# Mutating a nanobody against a cyanobacterial DUF7734 protein

The target was a DUF7734 domain-containing protein from Cyanophyceae: MTTPQERLENYSRSRPREVLRLTVRDSEGEGEILVYKGFTSSLSRATAFDPDVPVLEPDTEILWVDRIQAPYQPQSIQYLEQHLSWVEFSQRLEQAGF

The starting binder was a 119-residue nanobody: EVQLVESGGGVVQPGGSLRLSCAASGFTFSSYLMSWVRQAPGKGPEWVSSIFARGNVAMYADSVKGRFTISRDNSKNTLYLQMNSLRPEDTALYYCAKDSSELEKAIRSSQGTLVTVSS

Backbone model:
Amino acid sequence: MTTPQERLENYSRSRPREVLRLTVRDSEGEGEILVYKGFTSSLSRATAFDPDVPVLEPDTEILWVDRIQAPYQPQSIQYLEQHLSWVEFSQRLEQAGF
Amino acid sequence: EVQLVESGGGVVQPGGSLRLSCAASGFTFSSYLMSWVRQAPGKGPEWVSSIFARGNVAMYADSVKGRFTISRDNSKNTLYLQMNSLRPEDTALYYCAKDSSELEKAIRSSQGTLVTVSS
Repeated sequence: MTTPQERLENYSRSRPREVLRLTVRDSEGEGEILVYKGFTSSLSRATAFDPDVPVLEPDTEILWVDRIQAPYQPQSIQYLEQHLSWVEFSQRLEQAGF
Repeated sequence: EVQLVESGGGVVQPGGSLRLSCAASGFTFSSYLMSWVRQAPGKGPEWVSSIFARGNVAMYADSVKGRFTISRDNSKNTLYLQMNSLRPEDTALYYCAKDSSELEKAIRSSQGTLVTVSS
């Protein structure tokens, strides 16, 4: 079963000029995660040291997905699309084979 | 307490090179995305480059792409910026940041290191 992180990383690998920014929620609150060129890193929290431990854990809720023109520039974000729900984006991933 | 100490700045001629370092303490360095931010005289903060926690992916502002290289050594808790082909417009105070989304916090939290490119 392909996990949400694996699907997002596959998409991101095939779209090297896009950065995905996820707004997520878990038991510790809300956070932001970047997915770019097939890799994932948390913006505001610790990224797991072990590369085999996913940054996006199974019980983490994806609230929003932003598609951003690379590079991610915090003072000048060039959105391609903003505030896609996970349902909307997941459907796109499935339709594109991710 | 989080501490970031920048070093390696100096005065160089256009076309020259410098290597900046940022020594980190007070947090698990290897777990965080790290960034370089600069502020030129009379201008607001400008994001320069970021590197993912494991050092596997880097991003650059268009103004420095191809000339600057960000890197990190997680075993030494140190972030680097190799700056080549320096131009007068690269003159600025350079700061490292634990989180690229808080550029002003980085500038307020450390002294930075001054790079002056002048003939």

Numbering runs sequentially along each chain and follows no antibody scheme. All structures and binding outcomes here were predicted by computation, not measured.

The site was a patch of target strands carrying Leu34, Tyr36, Phe39, Thr40 and Ser41, flanked by loops. In the starting model, binder Phe52, Asn56, Val57 and Met59 covered the strands. Binder residues 30 to 32, Ala53 and Arg54 met the target loop around Thr47, while binder Trp47 and Leu103 met the target loop from Pro71 to Gln75. Each mutant was built on, and compared with, the best design so far, called the parent sequence.

## 1. F52K

The modeled complex suggested that F52K greatly loosened binding. Binder Phe52 had rested on target Leu34, Phe39, Thr40 and Ser41, and with lysine there the nanobody could not be placed reliably. A flexible, charged chain was probably a poor substitute for a ring on this largely apolar patch.

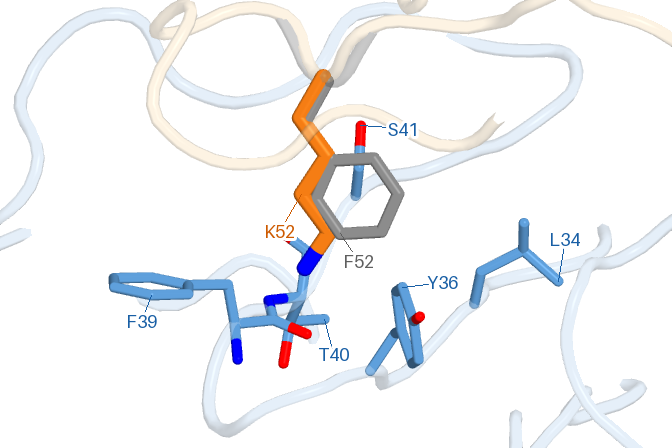
F52K laid onto the parent's pose, with the old side chain gray, the new one orange, and target residues including Leu34, Tyr36 and Phe39 blue. Only one of the repeated predictions is pictured each time, with dashes for its possible hydrogen bonds; the description keeps to bonds found in a majority of the models.

## 2. N56G and S100G

The predicted effect of N56G with S100G was favorable, and this mutant became the parent sequence. Binder position 56 gave up its contact with target Phe39, while Gly100, like the serine, only grazed target Leu43, Tyr72 and Pro74. Binder Arg54 gained packing against target Thr47. The glycines may have let the loops settle, but neither can be credited alone.

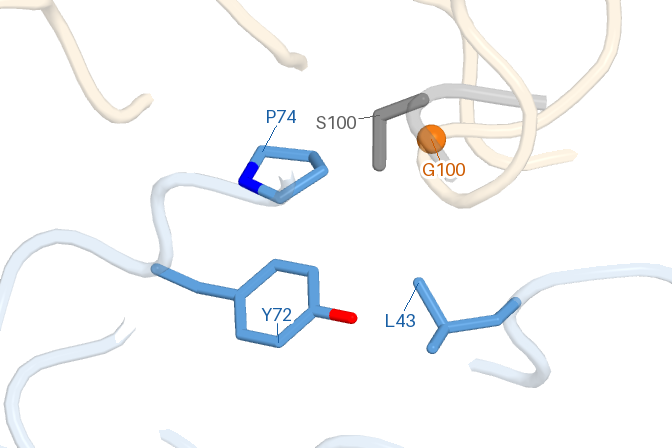
S100G beside target Leu43, Tyr72 and Pro74.

## 3. L33T

Compared with the parent sequence, the L33T mutant showed a large loss of predicted affinity. Binder Leu33 had lightly brushed target Leu34 and residues 41 to 43. Threonine hydrogen-bonded to target Ser41 and the Ser42 backbone, but those bonds apparently could not replace a larger hydrophobic side chain.

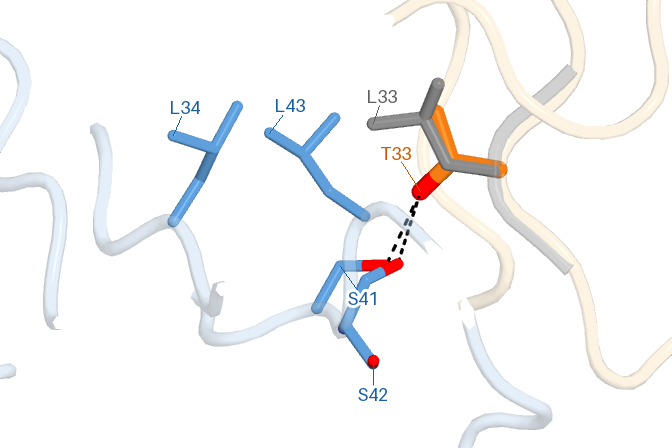
L33T with target Leu34, Ser41, Ser42 and Leu43.

## 4. R54W

R54W rendered the nanobody a less potent binder in the model. Arginine had lain against target Thr47 and hydrogen-bonded to the backbone of target Ala48, Asp50 and Val53. Tryptophan traded all this for packing against target Phe49, suggesting that the loop's backbone was better served by arginine's spread of donors.

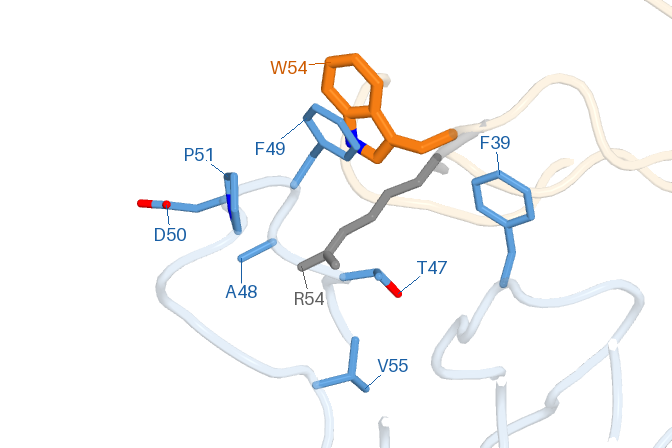
R54W with the target loop from Thr47 to Pro51.

## 5. L33W and G56P

Modeling indicated that L33W with G56P loosened binding. Trp33 reached target Leu34, Leu43 and Tyr72 and bonded to the Leu43 backbone, and Pro56 met target Phe39. However, binder Ser31 lost a hydrogen bond to the target Thr47 backbone, and binder Phe52 left target Thr40. Either the bulky indole or the rigid proline could have disturbed the fit.

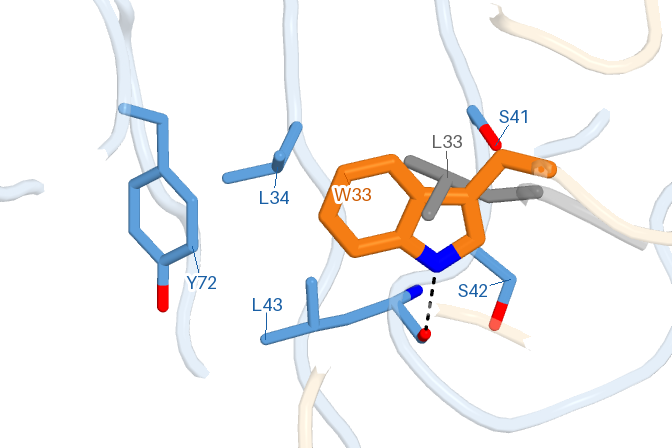
L33W among target Leu34, Leu43 and Tyr72.

## 6. A58L and L103R

The computed effect of A58L with L103R was strongly detrimental. Binder Ala58 had only skimmed target Tyr36, and Leu103 had leaned on target Gln75. The mutant gave no trustworthy binding arrangement, so crowding at 58 and the new charge at 103 both remain possible causes.

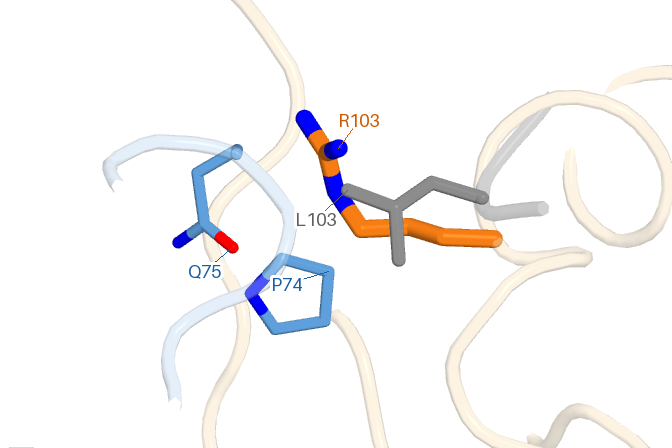
L103R near target Pro74 and Gln75.

## 7. R54G and S101D

The mutant carrying R54G and S101D lost predicted affinity relative to the parent sequence. Glycine removed the arginine's bonds to the target backbone. Asp101 packed against and hydrogen-bonded to target Tyr72, but sat near the like charge of target Glu32. The nanobody shifted, gaining backbone bonds to target Ser42 while its Ser31 lost contacts with target Ala46 and Thr47. Either mutation could have been responsible.

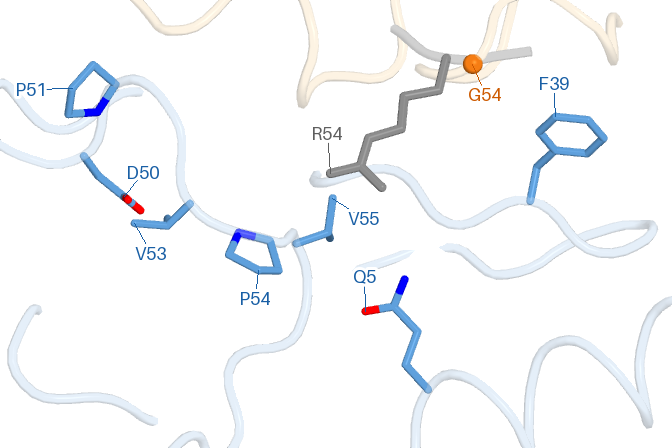
R54G with target residues including Asp50, Pro51 and Val53.

## 8. F52V and G100D

Together, F52V and G100D were predicted to make the binder far less potent, and no dependable complex emerged. Valine was probably too short to cover the target strands as Phe52 had, and aspartate may have been unwelcome near target Leu43, Tyr72 and Pro74. Their effects could not be separated.

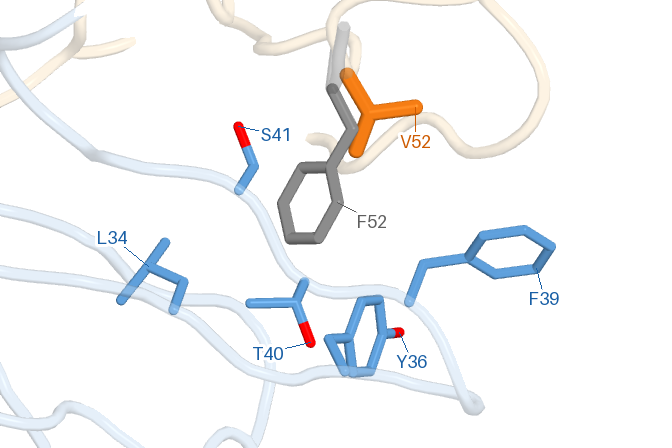
F52V laid onto the parent's pose, with target Leu34, Tyr36 and Phe39 to Ser41.

## 9. L33F

The modeled complex suggested that L33F tightened binding, and the mutation joined the parent sequence. Where leucine had made glancing contact, Phe33 sat against target Leu34 and Leu43, although binder Arg54 lost its packing with target Thr47. The ring seems to have supplied the reach needed to engage these hydrophobic side chains.

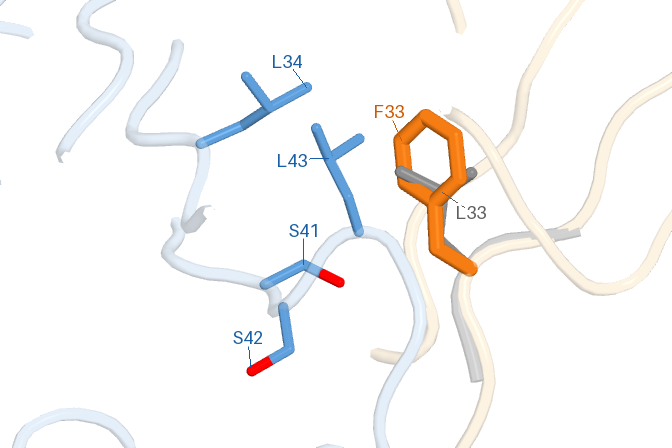
L33F with target Leu34, Ser41, Ser42 and Leu43.

## 10. G100K

The effect of G100K on predicted binding was severely detrimental. Gly100 had lain just within reach of target Leu43, Tyr72 and Pro74, whereas lysine found no lasting partner. Binder Leu103 lost target Pro74, and the binder Trp47 backbone gained a bond to target Gln75. A long, charged chain may not have fitted without disturbing this edge of the interface.

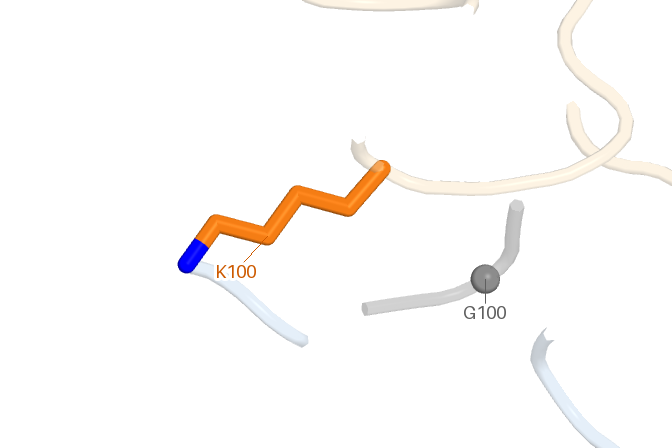
G100K with the parent laid onto the mutant's pose and no target residue close enough to draw.

## 11. F33N

Against the parent sequence, the F33N mutant showed a steep drop in computed affinity. Asparagine hydrogen-bonded to target Ser41 but gave up the packing with target Leu34 and Leu43. As with threonine, a polar bond appeared to be a poor exchange for hydrophobic bulk.

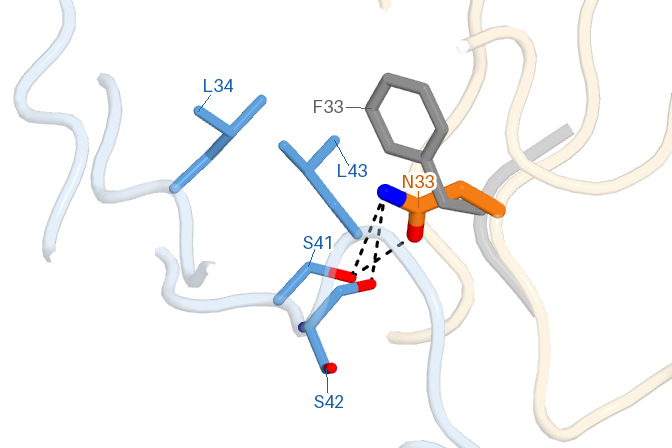
F33N beside target Leu34 and Ser41 to Leu43.

## 12. F52Y

F52Y left the binder much less potent in the prediction. Phe52 had contacted target Leu34, Tyr36, Phe39, Thr40 and Ser41, and adding just a hydroxyl left the docking uncertain. Presumably that group had either no room or no hydrogen-bonding partner.

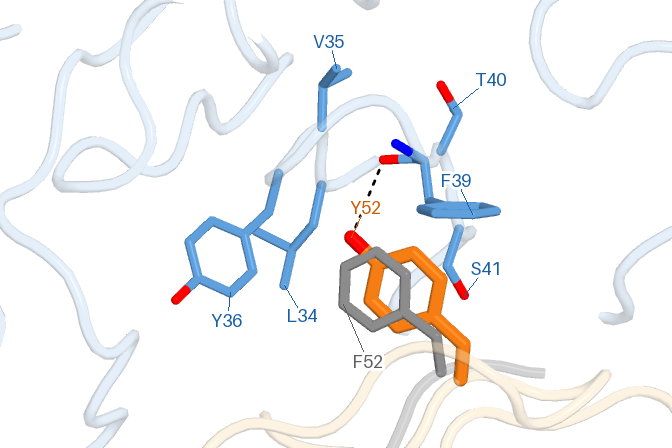
F52Y with target Leu34 to Tyr36 and Phe39 to Ser41.

## 13. F52Y and A53D

Modeling suggested that F52Y with A53D greatly weakened binding, again without a reliable placement. Binder Ala53 had rested against target Thr47. Tyrosine alone had already been very costly, so this showed only that aspartate did not rescue it.

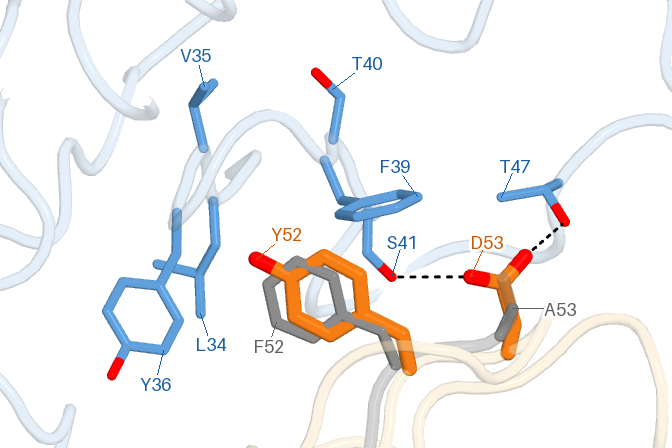
F52Y and A53D with target residues including Leu34, Phe39 and Thr47.

## 14. F33D and S101N

The predicted effect of F33D with S101N was detrimental. Asp33 exchanged the target leucines for a hydrogen bond to target Ser41. Asn101 bonded to target Tyr72, where serine had only brushed target Glu32. Binder Arg54 regained target Thr47, and binder Phe52 lost target Thr40. Removing the ring plausibly hurt, though neither mutation was tested alone.

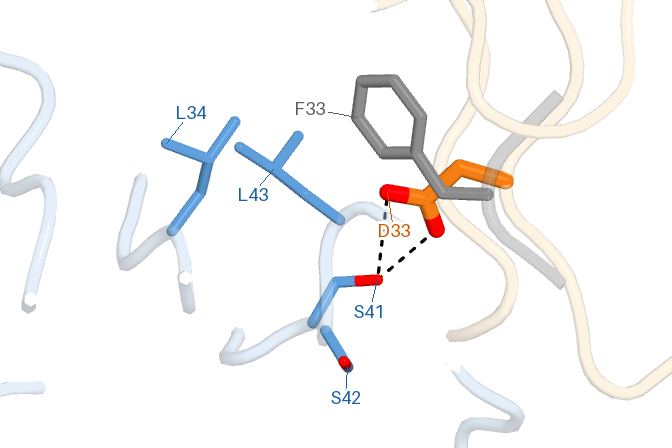
F33D with target Leu34, Ser41, Ser42 and Leu43.

## 15. M59D

The M59D mutant showed much lower predicted affinity than the parent sequence. Methionine had spanned target Tyr36, Pro71 and Tyr72. Aspartate kept Pro71 and hydrogen-bonded to Tyr36, but no longer packed against either ring. Elsewhere the binder gained contacts with target Ser42 and Phe49 and lost others with Thr40, Ala46 and Thr47. This aromatic corner probably suited a longer, apolar chain.

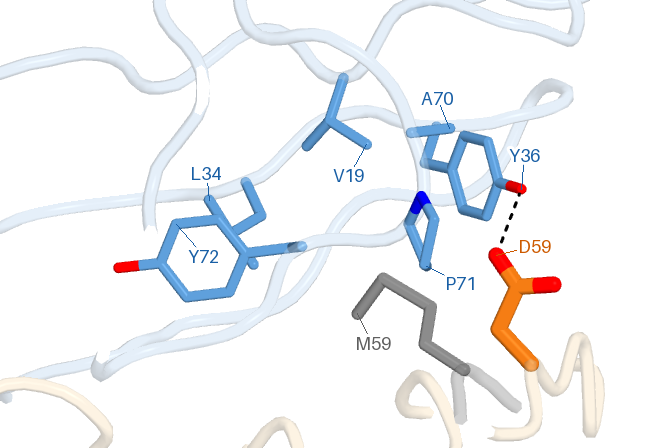
M59D among target Tyr36, Pro71 and Tyr72.

## 16. G55L

G55L made the binder neither appreciably more nor less potent in the model, and it was not kept. Leucine, like glycine, only skirted target Phe39, so its extra bulk apparently found little to cover. A new bond from the binder Trp47 backbone to target Gln75 brought no evident benefit.

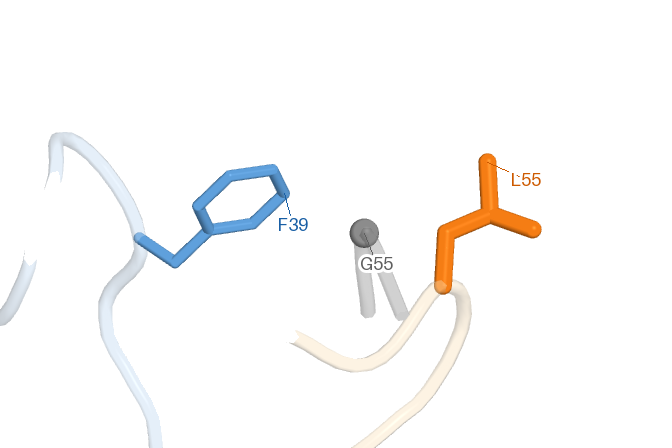
G55L near target Phe39.

## 17. F33E and E102S

The prediction for F33E with E102S was much looser binding, with no well-defined complex. Binder Glu102 had made no persistent target contact. Putting a charge where Phe33 had met target Leu34 and Leu43 seems the likelier cause, but an indirect effect of Ser102 cannot be excluded.

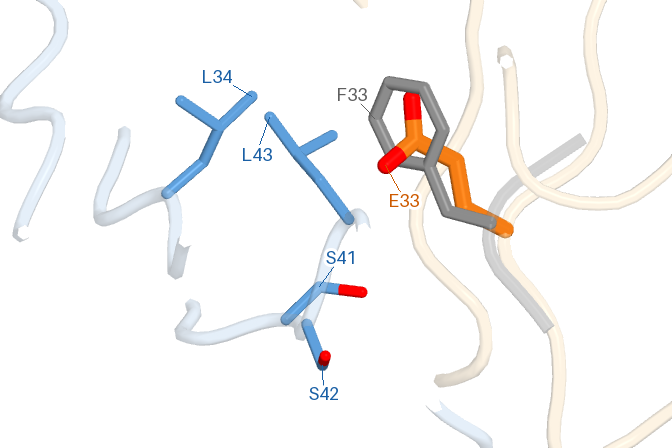
F33E with target Leu34 and Ser41 to Leu43.

## 18. V57N

The computed effect of V57N was strongly unfavorable. Asparagine kept valine's contacts with target Tyr36 and Phe39 and added a bond to the Tyr36 backbone, while binder Ala53 lost target Thr47. The contacts hardly explain so large a loss, though burying an amide against aromatic rings may have been costly.

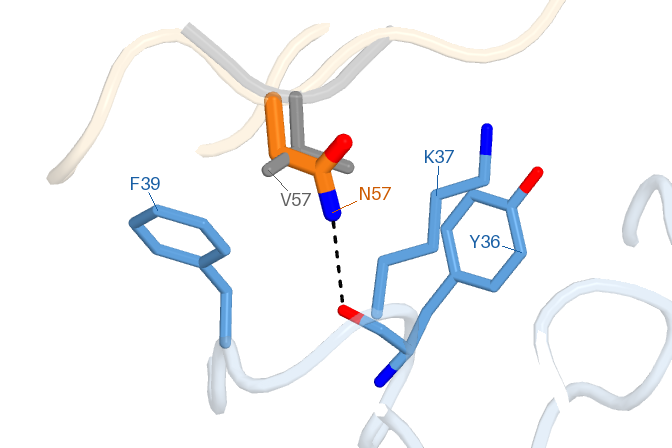
V57N beside target Tyr36, Lys37 and Phe39.

## 19. F29V

Compared with the parent sequence, the F29V mutant showed a large gain in predicted affinity, and it was kept. Neither residue at binder position 29 held a steady contact with the target. Instead, the binder Ala53 backbone gained a hydrogen bond to target Ser41, and binder Arg54 packed against target Thr47 and bonded to its backbone. The effect was presumably indirect, with the smaller side chain letting neighboring binder loops settle differently.

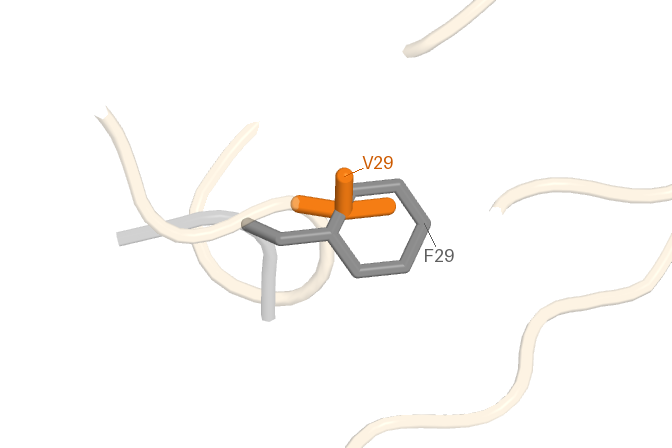
F29V, with no target residue close enough to draw.

## The resulting design

The best design carried F29V, L33F, N56G and S100G: EVQLVESGGGVVQPGGSLRLSCAASGFTVSSYFMSWVRQAPGKGPEWVSSIFARGGVAMYADSVKGRFTISRDNSKNTLYLQMNSLRPEDTALYYCAKDGSELEKAIRSSQGTLVTVSS

It was predicted to bind far better than the starting nanobody, and its interface was modeled with confidence.

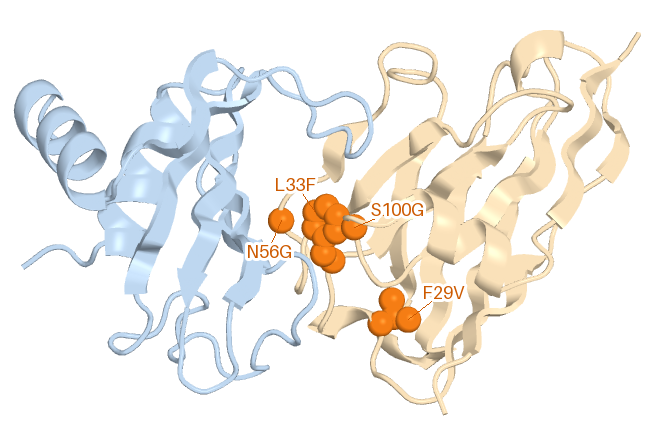
The whole final complex, with the target pale blue, the binder pale orange, and side chains that differ from the start as orange spheres.

## What this target wants from a binder

The predictions favor a closely fitted hydrophobic center. That means phenylalanine at binder position 52 over the target strands, phenylalanine at 33 against target Leu34 and Leu43, and apolar side chains such as Val57 and Met59 around target Tyr36.

On one flank, they favor binder Arg54 donating hydrogen bonds to the backbone of the target's Thr47 loop, supported by binder Ser31 and Tyr32. On the other, binder Trp47 and Leu103 cover the target loop from Pro71 to Gln75, although their individual importance was not tested. Away from the main contacts, the models favor valine at binder position 29 and glycines at 56 and 100, which were introduced only as a pair.

The changes to avoid are polar or charged side chains at binder positions 33, 52, 57 and 59, even the modest step to tyrosine at 52, along with tryptophan at 54 and lysine at 100. In these predictions, a new hydrogen bond in the center of the site did not make up for losing a hydrophobic side chain.